An exposed β-strand is an awkward thing to bind. Its backbone amides and side chains are already well served by water, and a partner has to pay for whatever it covers. The site here, on oxidized purine nucleoside triphosphate hydrolase, is made mostly of strands, with a little helix and loop, and it mixes charged, polar and nonpolar groups.

The target sequence is: MKHVTELIVVSEARQQILLGVKQRGFGRGKVVGFGGKLEAGETVTEGAARELHEETGLRVTPDQLDDVAVLTFHFPARPDWDHHIHVFLVHAWSGEPAGSEEITAEWHDLDAIPYDKMWDDARLWLPRILAGERLQGTFIYADDNATVQEYEFTIAPSA

The starting minibinder is: QKYMETFYGLRSKEGSLTILSRSTYLLLLDYLKGKKLSKKNPAYNYVMKQAKKVREEGWEIVKFLKERN

Every structure and every change in binding below is a computed prediction, and none has been measured. The binder has 69 residues, so any higher number belongs to the target. Each round is built on, and compared with, the best variant so far, which I call the working design.

The first round pairs F7I, in the binder's first strand, with N41D, in a loop. The starting design cannot be placed reliably on the target, so neither old residue has contacts to speak of. Modelling the pair suggests better binding, and both replacements enter the working design. I7 only grazes the target's R128, and D41 has no lasting partner there. These contacts do not explain the gain, and we cannot tell which replacement earns it.

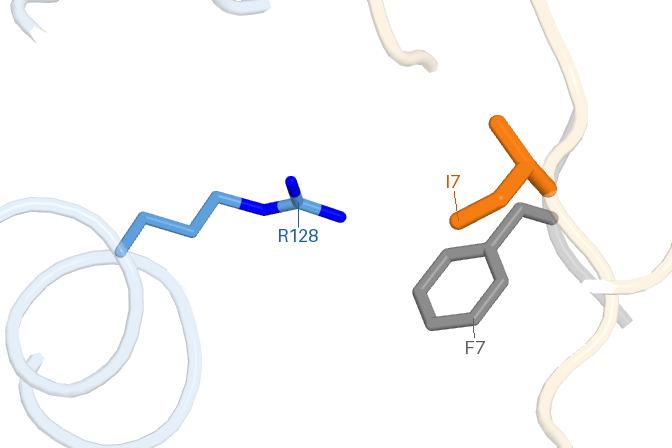
F7I beside target R128, with the old side chain in gray, the new one in orange and target residues in blue. Each close-up shows one of several predicted models, with close polar atoms joined by dashes; some don't hold up in repeat predictions, and the text doesn't count them.

Next come L17V and T18Y, in the binder's second strand. L17 makes a main-chain hydrogen bond with the target's I155, and T18 hydrogen bonds to T154. Under these replacements predicted affinity falls steeply, and the working design stays as it is. The binder no longer has a dependable position. Both residues lie where its strand pairs with the target's, so either change could be upsetting that pairing.

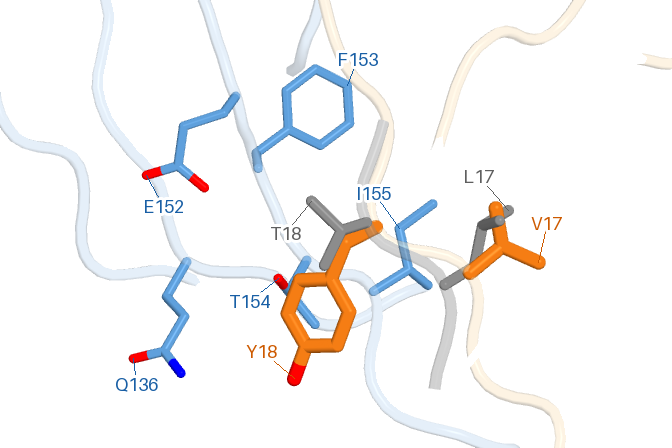
L17V and T18Y, laid onto the earlier pose, with target Q136 and E152 through I155.

Further along are L20Y and S21A. L20 rests against the target's E152. S21, in the loop just past the strand, lies against E150 and Y151, with hydrogen bonds to E150 and to the Y151 backbone. Expected affinity worsens, and the pair is set aside. No trustworthy complex emerges. Alanine lacks the serine hydroxyl and tyrosine is bulkier than leucine, and either might be responsible.

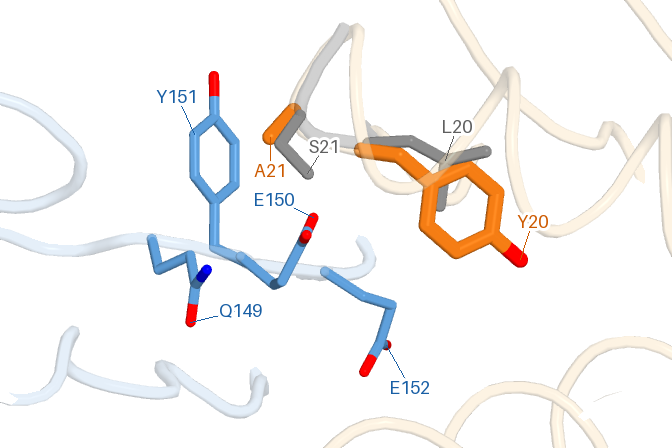
L20Y and S21A with target Q149, E150, Y151 and E152.

S21V changes that serine alone, with its hydrogen bonds to the target's E150 and Y151. This is predicted to be a much worse binder, so serine stays. The model cannot settle where the variant sits. My inference, which also fits the alanine, is that the position needs a small side chain that can hydrogen bond, and valine puts methyl groups where the hydroxyl was.

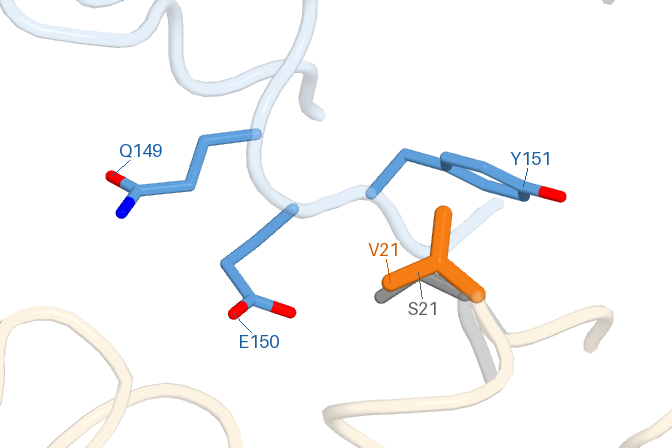
S21V, laid onto the earlier pose, with target Q149, E150 and Y151.

L17N puts a polar amide on the residue whose backbone pairs with the target's I155. When it is modelled, the complex is destabilized, and leucine is kept. The binder takes up a different position, with N17 brushing the target's A131, G132, E133 and S158. Asparagine could make the same main-chain bond in principle, so the leucine side chain presumably helps hold the strand in place.

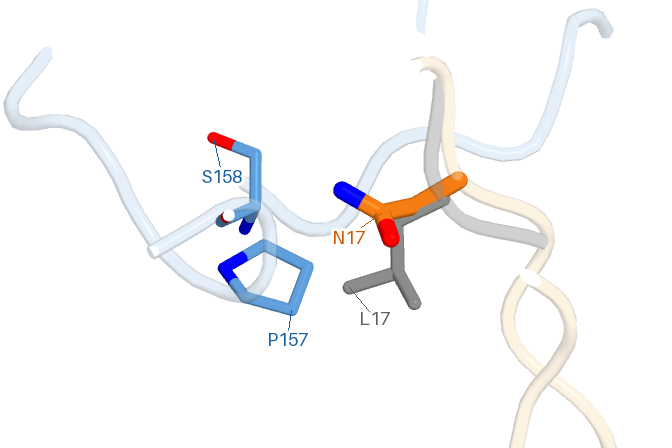
L17N with target P157 and S158, the old binder laid onto the new pose.

L17V now comes on its own, again opposite the target's I155. The calculation suggests far poorer binding, and the replacement is dropped. No reliable arrangement is found, so valine does this damage without help from T18Y. Valine is normally comfortable in a strand, which argues against strand preference as the explanation. Taken with the asparagine, it points to leucine's particular nonpolar shape, though the contacts do not show why.

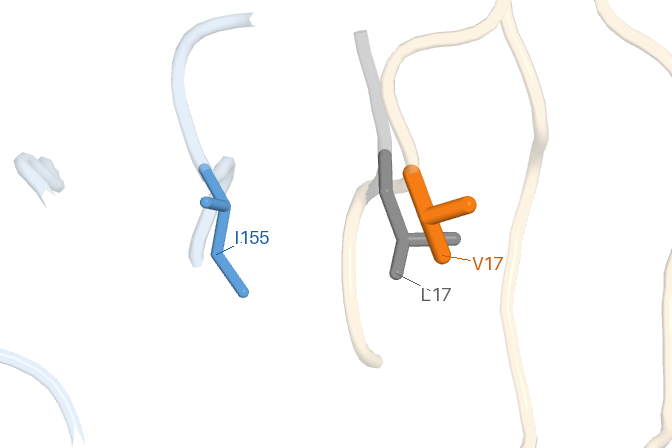
L17V, laid onto the earlier pose, with target I155.

K66E reverses a charge in the binder's third strand. K66 forms a salt bridge with the target's E133 but also lies near the positive R128. Under K66E computed affinity goes up, and this becomes the working design. E66 bridges to R128, while the binder's E5 loses its own bridge to that arginine and the binder's R68 comes close to it. Turning repulsion into attraction at position 66 apparently outweighs those costs and the loss of the E133 pairing.

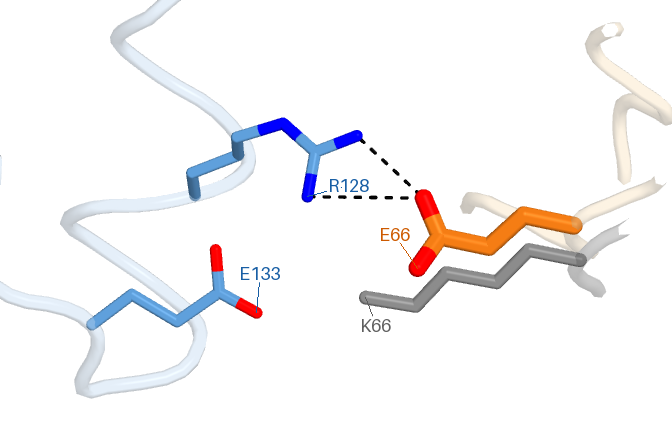
K66E with target R128 and E133.

The next round combines I7Y with Q50R, in the binder's second helix. I7 has only a glancing contact with the target's R128, as Q50 has with E152. Predicted affinity is much worse, and neither is carried forward. Y7 still just grazes R128. R50 gains a salt bridge to E152, but the binder's K49 loses its own, so the glutamate merely changes partners. That exchange hardly accounts for so large a loss, and either replacement could be at fault.

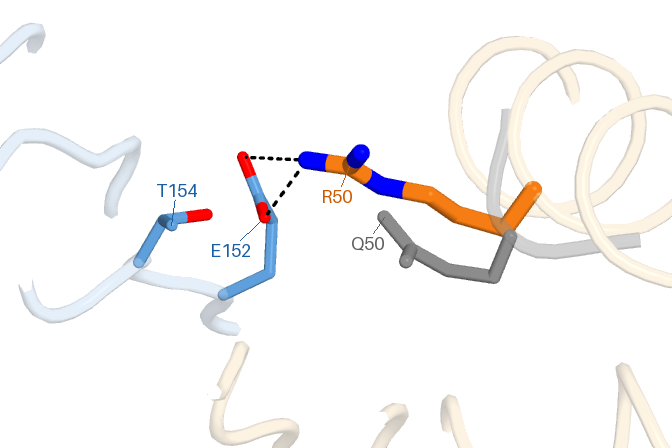
Q50R with target E152 and T154.

L17I and E66Y alter the residue paired with the target's I155 and the one bridged to R128. The variant is expected to bind far more weakly, and the working design is unchanged. Its placement is uncertain. Isoleucine branches at the β-carbon as valine does, and tyrosine has no negative charge to offer the arginine, so there are two plausible causes that this round cannot separate.

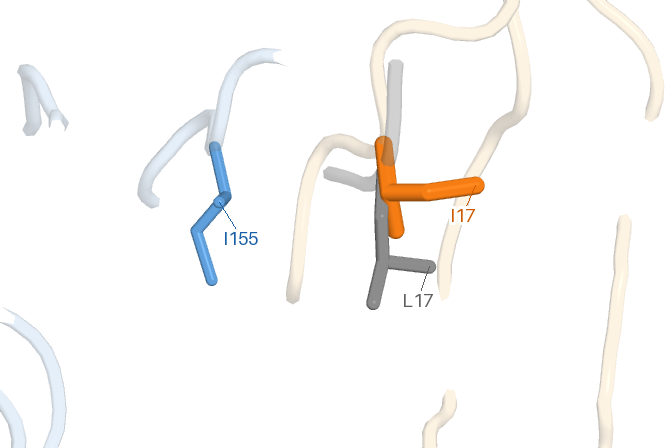
L17I with target I155.

Q50L puts a nonpolar side chain in place of the glutamine that skims the target's E152. The modelled complex is strongly destabilized, and Q50 stays. The binder loses any well-defined position, which such a faint contact does not explain. Perhaps a neutral polar residue suits the surroundings of the glutamate, or supports the binder's own structure. Either would be compatible with the arginine result.

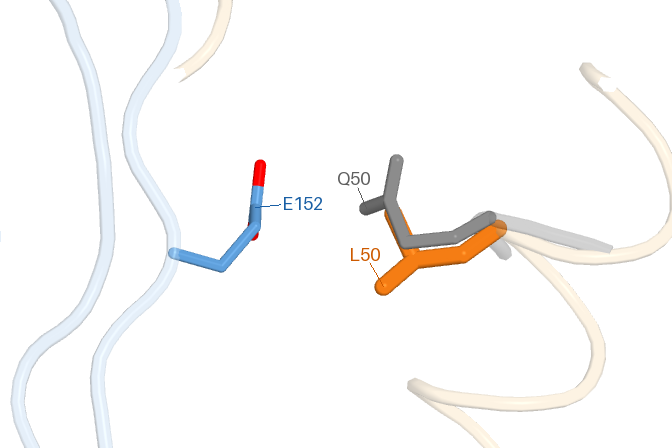
Q50L, laid onto the earlier pose, with target E152.

S21I is tried together with A43R. S21 hydrogen bonds to the target's E150 and Y151, and A43, in the second helix, just reaches E150. The prediction is far poorer binding, and both are discarded. There is no credible complex in which to look for a bridge from R43 to E150. Given the valine result, isoleucine at 21 could be enough to cause the loss, so the effect of the arginine remains unknown.

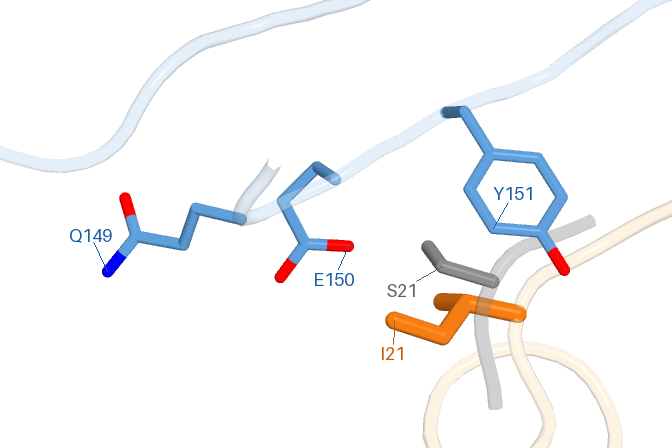
S21I with target Q149, E150 and Y151.

T18W places an indole where the binder's threonine hydrogen bonds to the target's T154. With it, computed affinity drops sharply, and threonine is retained. The model cannot dock the variant with any certainty. A large aromatic side chain probably gives up the short hydrogen bond and crowds the neighbouring strand, which may apply to the earlier tyrosine as well.

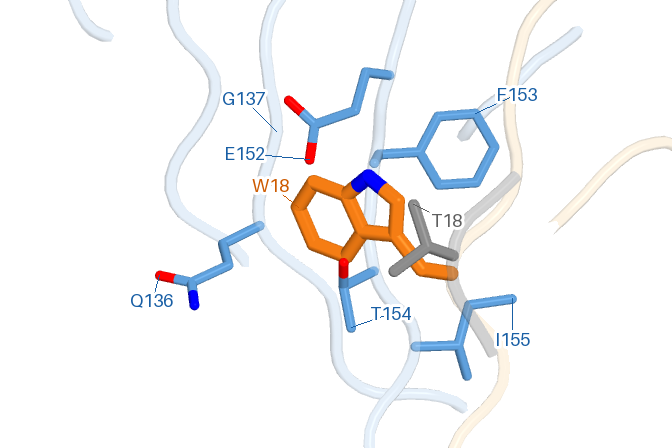
T18W, laid onto the earlier pose, with target Q136, G137 and E152 through I155.

E66T swaps the glutamate bridged to the target's R128 for a short, neutral, polar residue. Expected affinity worsens greatly, so E66 remains. No dependable binding mode is left. Threonine suits a strand well enough, so the likelier trouble is that it has neither the charge nor the reach to engage the arginine.

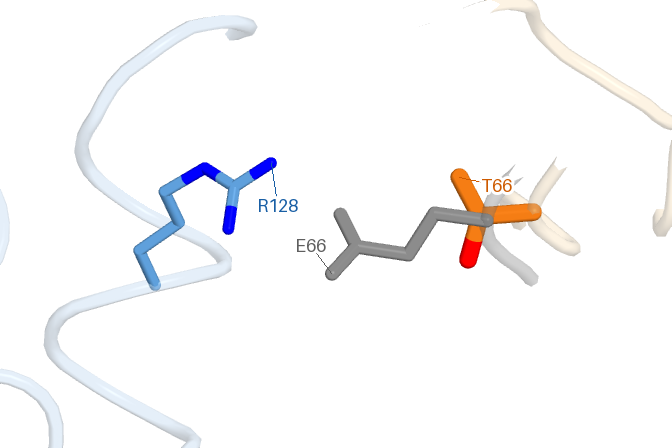
E66T, laid onto the earlier pose, with target R128.

L20M exchanges one nonpolar residue for another where the binder leans on the target's E152. This is predicted to be a worse binder, and leucine stays. M20 lies against E152 just as L20 does, so the contacts give no reason for the difference. Methionine is more flexible, and it may fit less snugly or cost more to hold still.

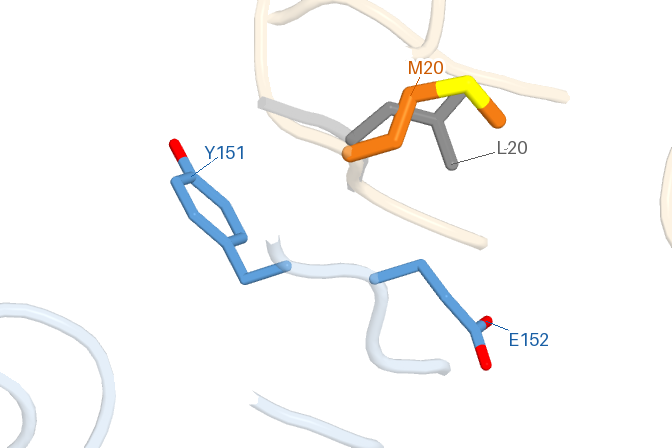
L20M with target Y151 and E152.

R68D reverses the charge of a third-strand residue that sits near the target's similarly charged R128. When it is modelled, the complex is about as stable as before, and the working design keeps R68. D68 makes no persistent contact with the target, while elsewhere the binder's A43 settles against E150. The repulsion is probably cheap this close to the end of the chain, where a side chain can move and water can screen it.

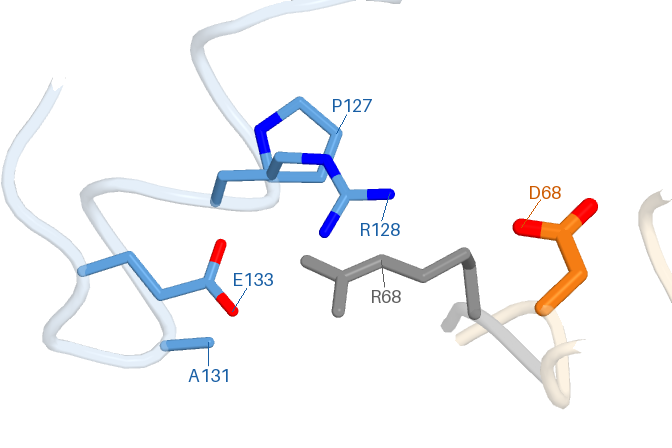
R68D with target P127, R128, A131 and E133.

L20R brings a positive charge to the position that rests on the target's E152. The calculation points to much poorer binding, and the replacement is not kept. The variant has no reliable placement, despite the prospect of a salt bridge. Considered with methionine and, more loosely, tyrosine, this suggests that compact nonpolar packing matters more here than matching the charge of the glutamate.

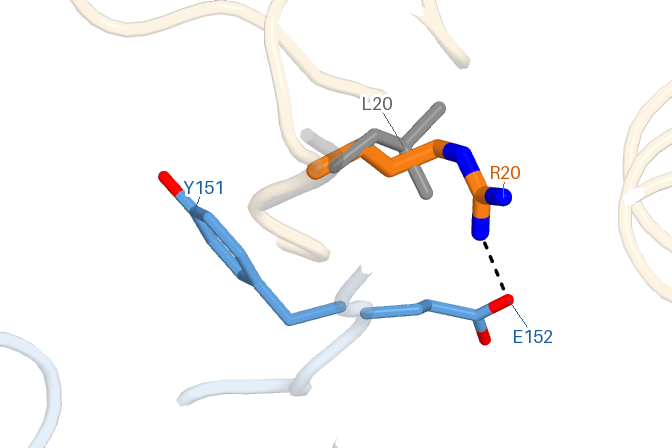
L20R with target Y151 and E152.

E66A trims the binder's partner for the target's R128 to a methyl group. Predicted affinity goes down a long way, and glutamate is kept. Once again the binder cannot be positioned with confidence. Alanine and threonine differ in shape and polarity yet fare alike, which strengthens the inference that the missing carboxylate is the cause.

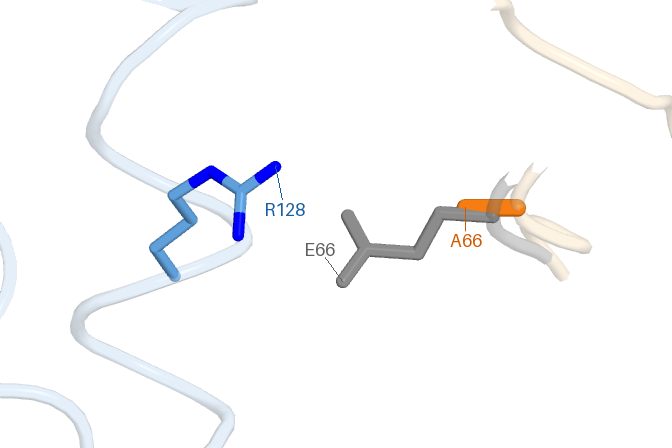
E66A, laid onto the earlier pose, with target R128.

Y46I changes a residue in the binder's second helix, where tyrosine lies against the target's T138 and I140. Predicted affinity improves greatly, and the replacement joins the working design. I46 keeps I140, leaves T138 and packs against Y151 and E152. On the same helix, A43 now rests on the target's E150 and K53 hydrogen bonds to T154. The smaller side chain probably lets the helix bed down along the target strand over several turns.

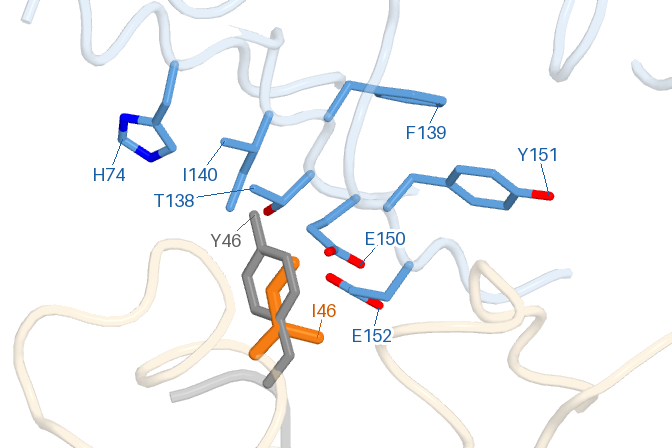
Y46I with target H74, T138 through I140, and E150 through E152.

That variant is the best overall. It carries F7I, N41D, Y46I and K66E, and it is predicted to bind far better than the start, with a confidently modelled interface.

Its sequence is: QKYMETIYGLRSKEGSLTILSRSTYLLLLDYLKGKKLSKKDPAYNIVMKQAKKVREEGWEIVKFLEERN

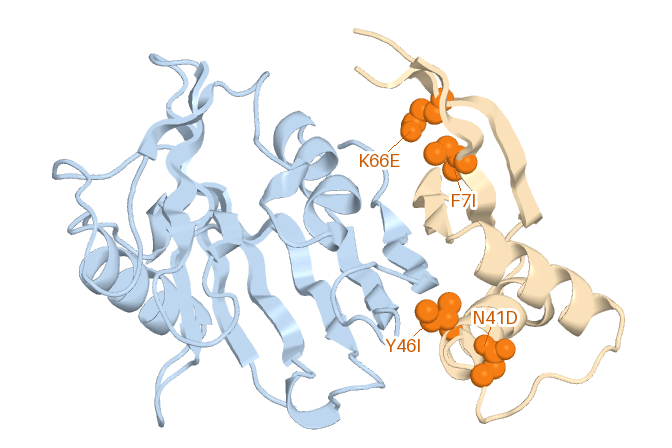
The whole final complex, with the target in pale blue, the binder in pale orange and the side chains that differ from the start as orange spheres.

The predictions favor a binder that pairs its backbone with the target strand running from Y151 to I155. Binder residues L17, I19 and S21 make the main-chain bonds, and I19 also packs against F153 and I155, although it is never varied. Along this stretch the preferred side chains are leucine at 17 and 20, and small hydroxyl-bearing residues at 18 and 21, where threonine meets T154 and serine meets E150 and Y151. The binder's S23 and T24 add hydrogen bonds to E150.

In the second helix, the predictions favor a compact aliphatic residue at 46, against the target's I140, Y151 and E152, with glutamine kept at 50. The binder's K49 and K53 reach E152 and T154 from the same helix. In the third strand the preference is for a glutamate at 66 to meet R128, whereas the charge at 68 seems to matter little.

The things to avoid, on these predictions, are valine or asparagine at 17, a large aromatic at 18, a longer or positive side chain at 20, a nonpolar one at 21, tyrosine at 46, leucine at 50, and a short neutral residue at 66. Putting arginine next to one of the target's glutamates improves none of the variants that try it, so along that strand a close fit appears to count for more than added charge.